# Fitting a minibinder to the strands and loops of Gp033

An exposed protein sheet poses an awkward chemical problem. Its hydrocarbon and aromatic side chains offer surface to bury, but they lie among polar groups that give up water only at a cost. The site considered here, on Gp033 from Waedenswilvirus, combined such strands with loops bearing prolines and charged residues.

The target sequence, possibly one domain of the protein: MAKVHLVRAEWALDECRATRKELFADLIGKVPFVIEQLNERINKACQEGKMYIELTREEIETVPDVKADVFVAYLQEQGYTLISPAPNKYLAYFIDPQK

The starting minibinder, 67 residues long: SIEVFLQNGIVYIVDVNGTVAPFRSASVFERFIDIAEENVGDDEDLKALLRKAKYVLREFREAEAAN

This is the structural model for those sequences.
């Protein structure tokens, strides 16, 4: 081997984006009912004029075959600000911190 | 405890579970603070977060004005 080169950051970023897309597609395929229930909770919050919803740690962590980190990342990808003020409670605010 | 800090032009909130929320501008951070305050209730941990966040918002605005 004449040379060893570190992969370029652009390549690593593209691979990471592809992997995240696959993880989110897998999540949606495994837990569509959970996603639908969250949408209903969000719609109810909107009807009440609330700009956030609550989730429990149990709701996030008891989803079989899906890592909690992937579920949290998915919510953030949809544009929610996710804050846990205590270990067993998450607040998902209707604001995208990146925009 | 929840951490709030400015680093390299971004404000980060790191919660008790290690979830990170990066805020790209003082404007969006201020909007988050406004939304969260409307719904803070009697949650002492959230109140403490918001007090810290308001202090960091001032630093965020100053950093943006300097650039």
């Amino acid at each position: 081997m004449a040379k060893v080169h570190l992969v370029r950051a652009e390549w690593a970023l593209d691979e990471c984006r592809a992997t995240r897309k696959e993880l989110f597609a897998d999540l949606i395929g495994k837990v569509p009912f959970v996603i639908e229930q969250l949408n209903e909770r969000i719609n109810k919050a909107c009807q009440e004029g609330k700009m956030y919803i609550e989730l429990t740690r149990e709701e996030i962590e008891t989803v079989p075959d899906v890592k909690a980190d992937v579920f949290v990342a998915y919510l953030q990808e949809q544009g929610y600000t996710l804050i846990s003020p205590a270990p067993n409670k998450y607040l998902a605010y209707f604001i995208d911190p990146q925009k | 405890s929840i951490e709030v800090f400015l680093q390299n032009g971004i404000v980060y909130i790191v919660d008790v579970n290690g979830t990170v929320a990066p805020f790209r501008s003082a404007s969006v951070f201020e909007r988050f603070i406004d939304i969260a305050e409307e719904n803070v209730g009697d949650d002492e941990d959230l109140k403490a977060l918001l007090r810290k966040a308001k202090y960091v918002l001032r630093e965020f605005r100053e950093a943006e004005a300097a650039n």

All structures, and all verdicts on whether binding rose, fell or held, were computed rather than measured. Each variant made one swap in the template, the best design up to that point, and only an improvement was carried forward.

## The target's C-terminal loop

Predicted binding remained comparable after Arg31→Asp, in the binder's first helix. The arginine had only grazed target Ile95 and Lys99, whereas aspartate rested against Ile95. Binder Pro22 gained contact with target Gln98 while binder Arg24 lost its hydrogen bond to that residue, so small changes may have cancelled out.

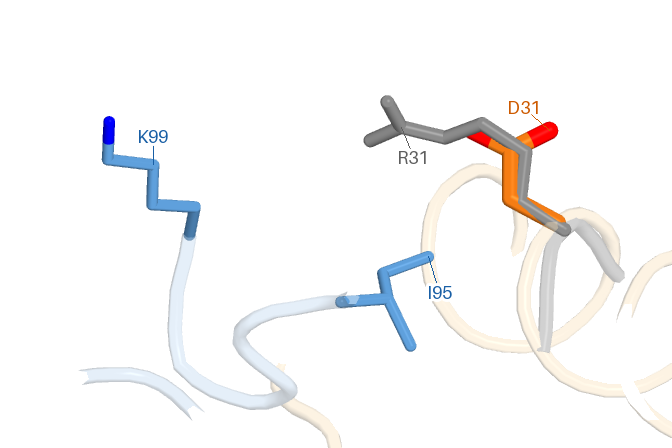
Arg31→Asp, with the old side chain in gray, the new one in orange, and target Ile95 and Lys99 in blue. The close-ups each come from a single predicted structure, whose polar contacts are dashed; the text follows the consensus of the predictions, so the two can differ.

After Phe23→Tyr, in the third strand, the binder was predicted to hold the target far more loosely than the template did. Phenylalanine had lain against target Thr81 and Pro97, but the variant could not be placed reliably. The added hydroxyl may have lacked room or a polar partner.

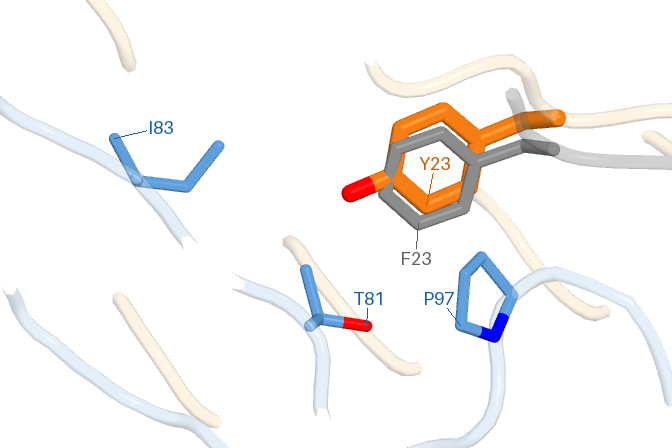
Phe23→Tyr beside target Thr81, Ile83 and Pro97.

With Arg24→Met in the adjoining binder loop, modelled engagement was far worse than the template's. Arginine had hydrogen-bonded to target Gln98 and packed against it, while its backbone paired with that of target Pro97. No dependable arrangement emerged for methionine, perhaps because it cannot supply arginine's polar interactions.

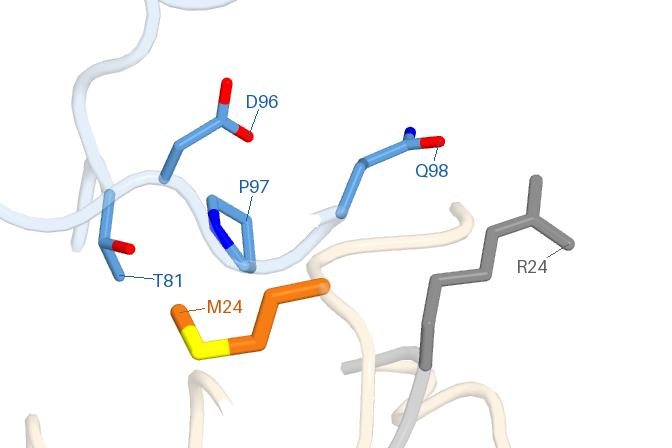
Arg24→Met laid onto the template's pose, with target Thr81, Asp96, Pro97 and Gln98.

## The face of the target's sheet

Computed affinity after Ile13→Phe, in the binder's second strand, stood far below the template's. Isoleucine had met target Ile83, one aliphatic side chain against another. The variant's position on the target was uncertain, and a plausible reading is that the rigid ring was too bulky.

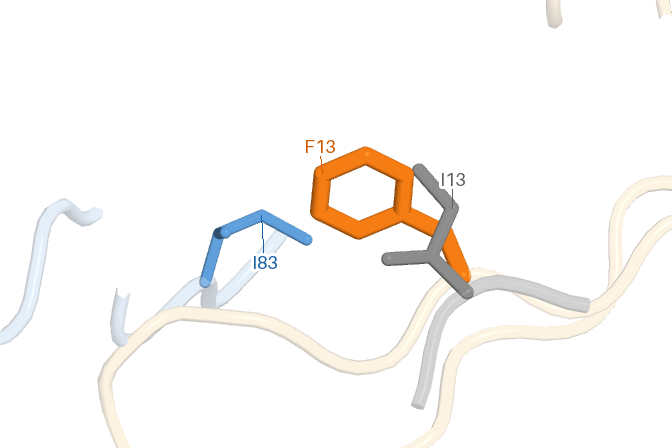
Ile13→Phe superimposed on the template's pose, next to target Ile83.

Predicted binding deteriorated sharply after Ala21→Gly, in the binder's third strand. Alanine had brushed target Thr81, Leu82 and Ile83, while glycine kept no consistent contact. Binder Val20 and Arg24 lost their backbone hydrogen bonds, and binder Phe23 left target Thr81. Glycine's flexibility may have loosened the whole strand.

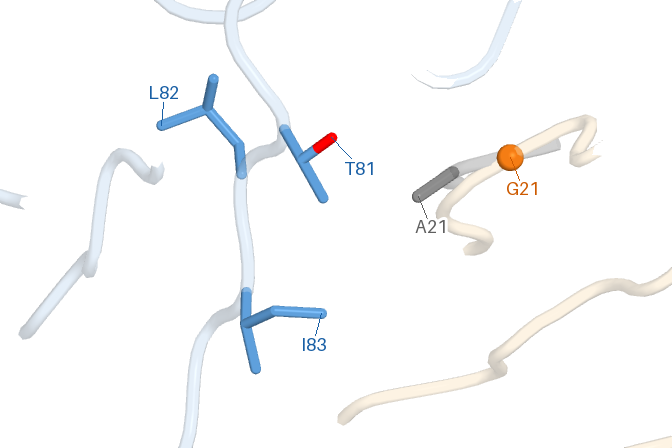
Ala21→Gly opposite target Thr81, Leu82 and Ile83.

After Leu46→Glu, in the second helix, the binder was expected to grip more loosely than the template. Like leucine, glutamate touched target Leu91, and it added a hydrogen bond to target Tyr52 and a salt bridge to target Lys89. However, it also sat near the target's negatively charged Glu54. Repulsion and the cost of taking a carboxylate out of water probably outweighed the new bonds.

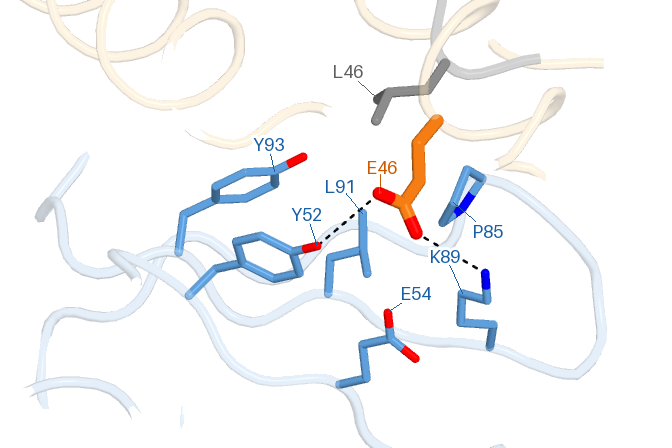
Leu46→Glu among target Tyr52, Glu54, Lys89 and Leu91.

## The loop around target Ser84

With Asn17→Arg, in the loop after the binder's second strand, the target was engaged less well in the prediction. Asparagine had hydrogen-bonded to target Ser84, Tyr90 and the backbone of Pro87. Arginine lost the Ser84 bond and reached a salt bridge with target Glu61, but also approached target Arg57, whose like charge may have offset that gain.

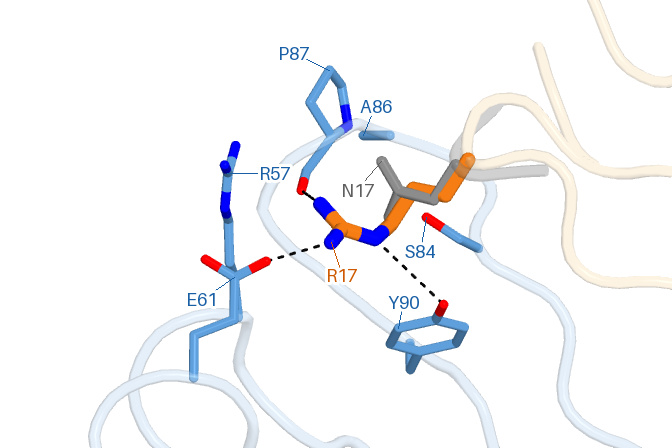
Asn17→Arg with target Arg57, Glu61, Ser84, Pro87 and Tyr90.

Modelled affinity after Asp15→Met, in the binder's second strand, fell below the template's. Methionine still lay against target Ile83 and Ser84 but lacked aspartate's hydrogen bond to the Ser84 backbone. Binder Val16 also slipped from target Ser84, Ala86 and Pro87, suggesting that the bond had helped align the two loops.

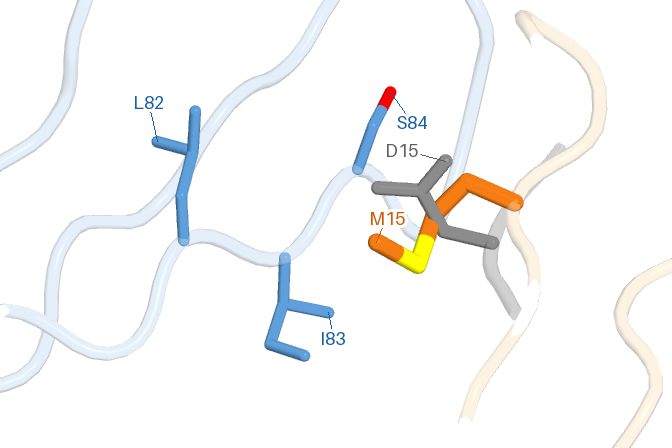
Asp15→Met alongside target Leu82, Ile83 and Ser84.

## Between target Thr81 and Pro97

Computed binding weakened after Pro22→Met, in the binder's third strand. Proline had only skimmed target Pro97 and Gln98. Methionine made a backbone hydrogen bond to Gln98, but binder Phe23 lost touch with target Thr81 and binder Arg24 lost its backbone pairing with Pro97. Proline's rigidity may have helped position those neighbours.

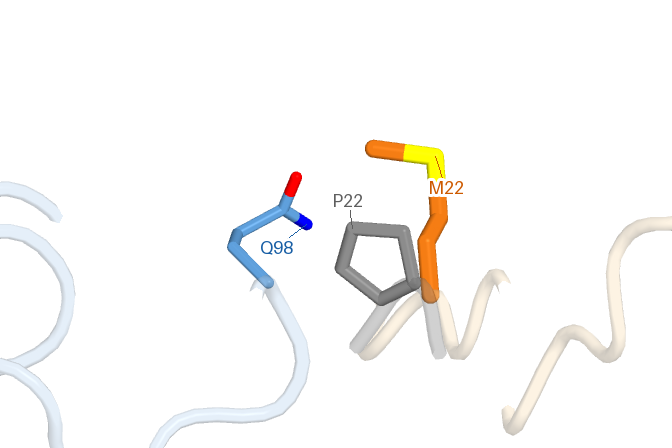
Pro22→Met near target Gln98.

After Phe23→Met, the binder's predicted hold was much looser than the template's. The ring had covered target Thr81 and Pro97, and without it no trustworthy binding geometry appeared. Methionine is hydrophobic too, so the flat shape of phenylalanine seemed to matter.

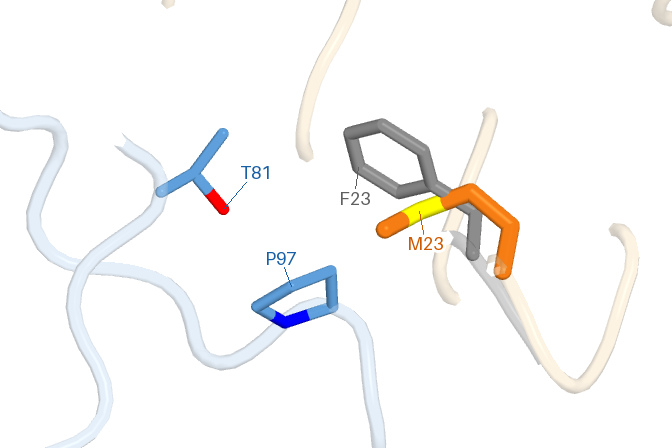
Phe23→Met overlaid on the template's pose, with target Thr81 and Pro97.

With Phe32→Ile in the binder's first helix, modelled engagement was far poorer than the template's. Phenylalanine had spanned target Thr81, Ile83, Tyr93 and Ile95, whereas isoleucine reached only Thr81 and Ile95. Binder Asn17 and Arg24 shed contacts as well. The smaller, branched side chain apparently could not cover this broad patch.

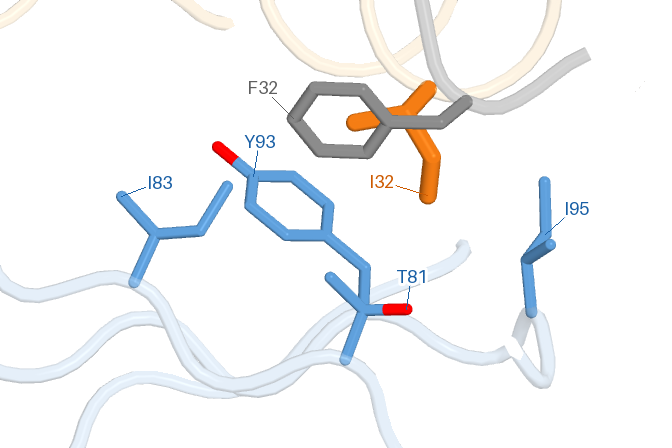
Phe32→Ile facing target Thr81, Ile83, Tyr93 and Ile95.

Predicted affinity after Ala21→Thr stood level with the template's. Where alanine had lightly touched the target's strand, threonine leaned on target Pro97. Binder Pro22 gained a backbone hydrogen bond while binder Val20 and Arg24 lost theirs. Glycine had caused those same losses, so its penalty more likely reflected flexibility or missing packing.

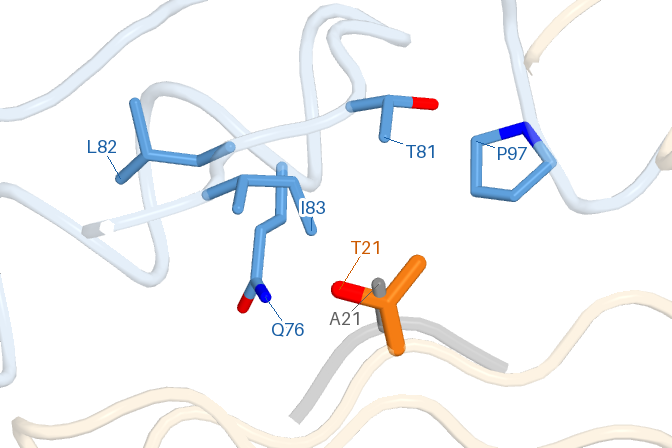
Ala21→Thr with target Gln76, Thr81, Ile83 and Pro97.

## Around the target's prolines

Predicted binding improved after Asp45→Gln, in the binder's second helix, and this variant became the template. Aspartate had scarcely reached target Pro85, but glutamine settled against it. A longer, uncharged side chain probably suited the nonpolar ring better than a short carboxylate did.

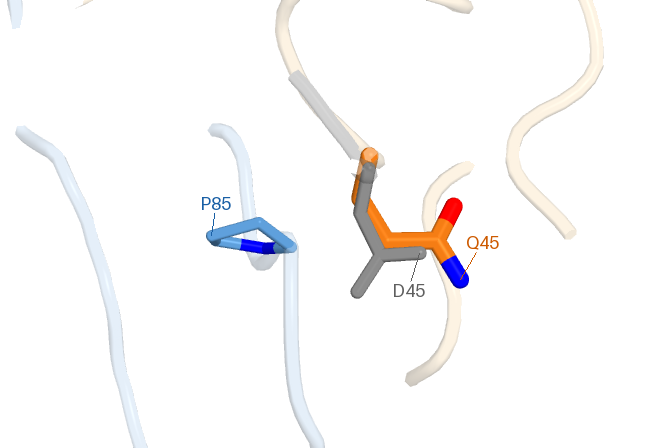
Asp45→Gln beside target Pro85.

After Asn17→Arg, now on the Gln45 template, the binder was predicted to hold on far more loosely. Arginine again exchanged the hydrogen bond to target Ser84 for a salt bridge with target Glu61, and this time the bond from this position to target Tyr90 went too. The salt bridge rescued neither arginine variant, suggesting that asparagine's compact fit was worth more.

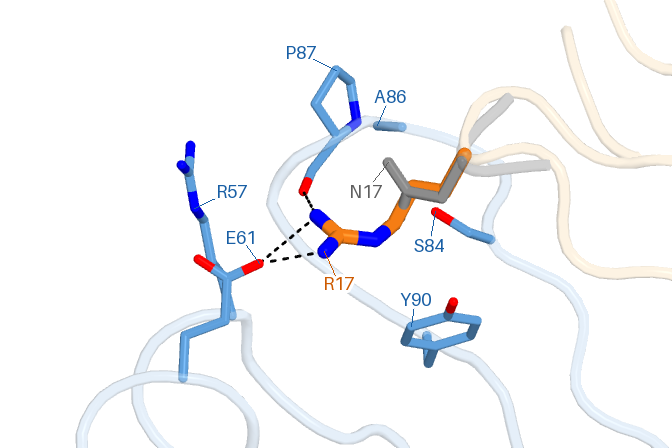
Asn17→Arg amid target Arg57, Glu61, Ser84, Pro87 and Tyr90.

With Phe23→Leu in place, computed engagement was much worse than the template's. Leucine made no lasting contact where phenylalanine had met target Thr81 and Pro97. The binder shifted, bringing its Val28 and Arg31 onto target Tyr52 and costing its Val16 and Asn17 some of their loop contacts. The ring therefore appeared to help set the binder's orientation.

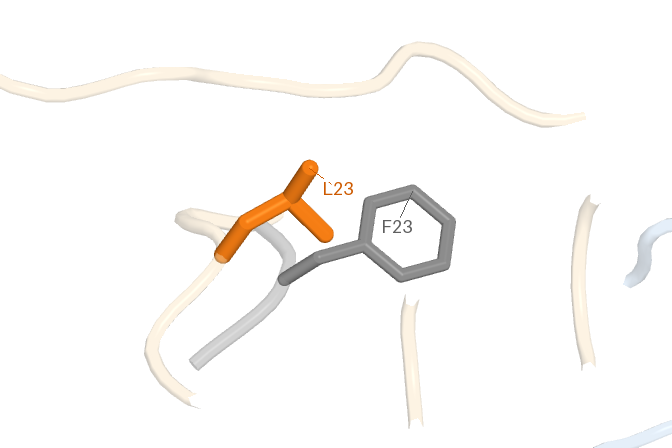
Phe23→Leu with the old binder laid onto the new pose and no target residue near enough to draw.

Expected affinity after Val16→Lys, in the loop following the binder's second strand, lay far below the template's. Valine had nestled against target Ser84, Pro85, Ala86 and Pro87, with a hydrogen bond joining its backbone to that of Ser84. Lysine found no stable contact, and both flanking binder residues lost interactions. A long, charged chain seemed ill suited to this largely nonpolar bend.

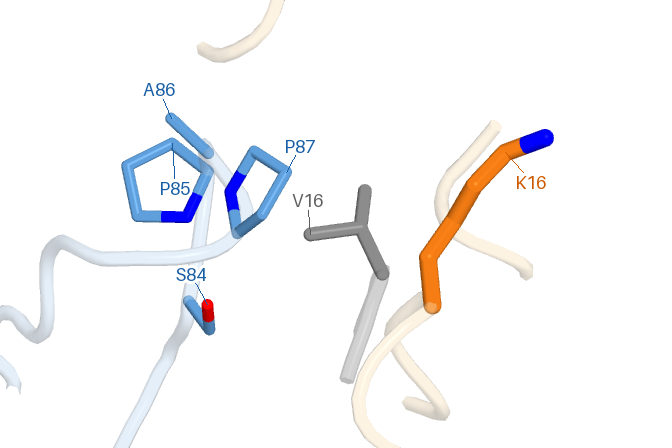
Val16→Lys at the target loop of Ser84, Pro85, Ala86 and Pro87.

## Along the binder's first helix and the loop beyond

Modelled binding improved after Val28→Thr, in the binder's first helix, and the swap joined Gln45 in the template. Threonine preserved valine's packing against target Ile95, Pro97 and Lys99 and added a hydrogen bond to the Lys99 backbone. Gaining a hydroxyl with little change of shape probably explained the benefit, even though binder Asn17 lost its bond to target Tyr90.

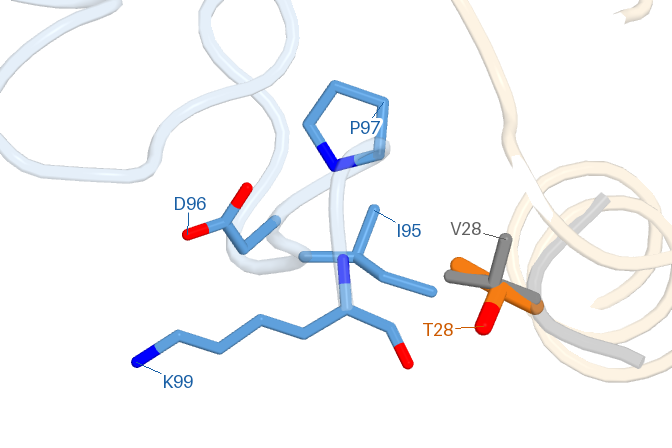
Val28→Thr with target Ile95, Asp96, Pro97 and Lys99.

After Ala36→Val, farther along that helix, the binder was predicted to hold on about as tightly as the template. Both side chains rested on target Tyr93. The extra methyl groups found no new partner, and alanine stayed.

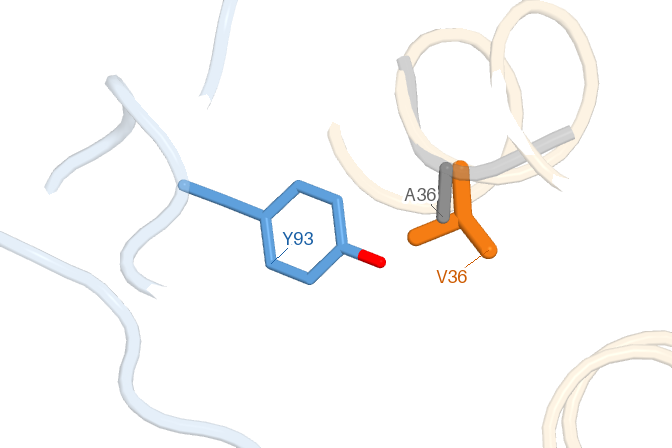
Ala36→Val against target Tyr93.

With Asp43→Glu, in the loop between the binder's helices, predicted engagement matched the template's. Glutamate kept the salt bridge to target Lys89 and also touched target Pro85. The added reach brought no evident benefit, so aspartate was retained.

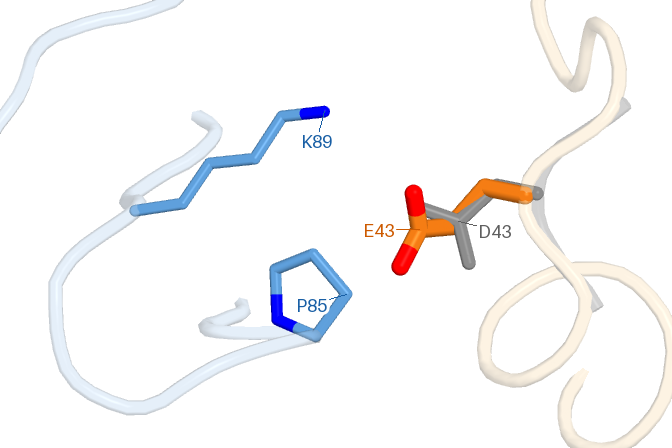
Asp43→Glu near target Pro85 and Lys89.

## The whole interface

The best design carried Asp45→Gln and Val28→Thr. Its predicted binding was far better than that of the starting minibinder, and its interface was modelled with confidence.

The final sequence: SIEVFLQNGIVYIVDVNGTVAPFRSASTFERFIDIAEENVGDDEQLKALLRKAKYVLREFREAEAAN

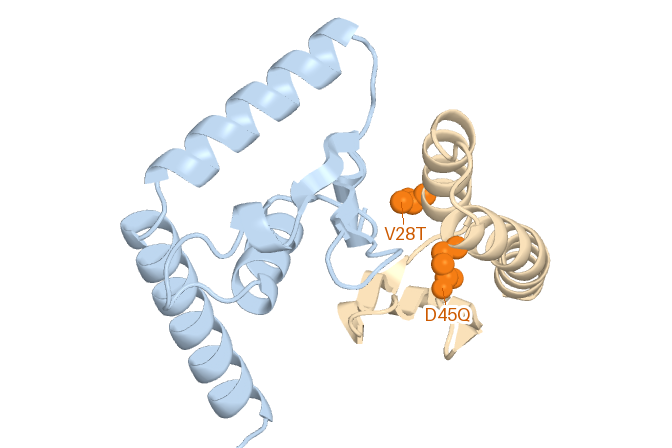
The final complex, with the target in pale blue, the binder in pale orange, and the side chains from Val28→Thr and Asp45→Gln as orange spheres.

The predictions favored a binder with a closely fitted hydrophobic centre: Phe32 across target Thr81, Ile83, Tyr93 and Ile95, Phe23 on target Thr81 and Pro97, and Ile13 against target Ile83. Binder position 23 accepted none of tyrosine, methionine or leucine. At the target's Ser84 loop, the preference was for the binder's compact, nonpolar Val16 between its short hydrogen-bonding Asp15 and Asn17. Along the binder's third strand and the next loop, it was for alanine or threonine at 21, proline at 22 and arginine at 24.

Around that centre, the predictions rewarded neutral polar side chains that could also pack, namely threonine at binder position 28 and glutamine at 45. They allowed arginine or aspartate at 31, alanine or valine at 36, and either acid at 43. They argued against reshaping the central hydrophobic residues, putting glycine at 21, or introducing charge at 16, 17 or 46, even where that charge gained a salt bridge.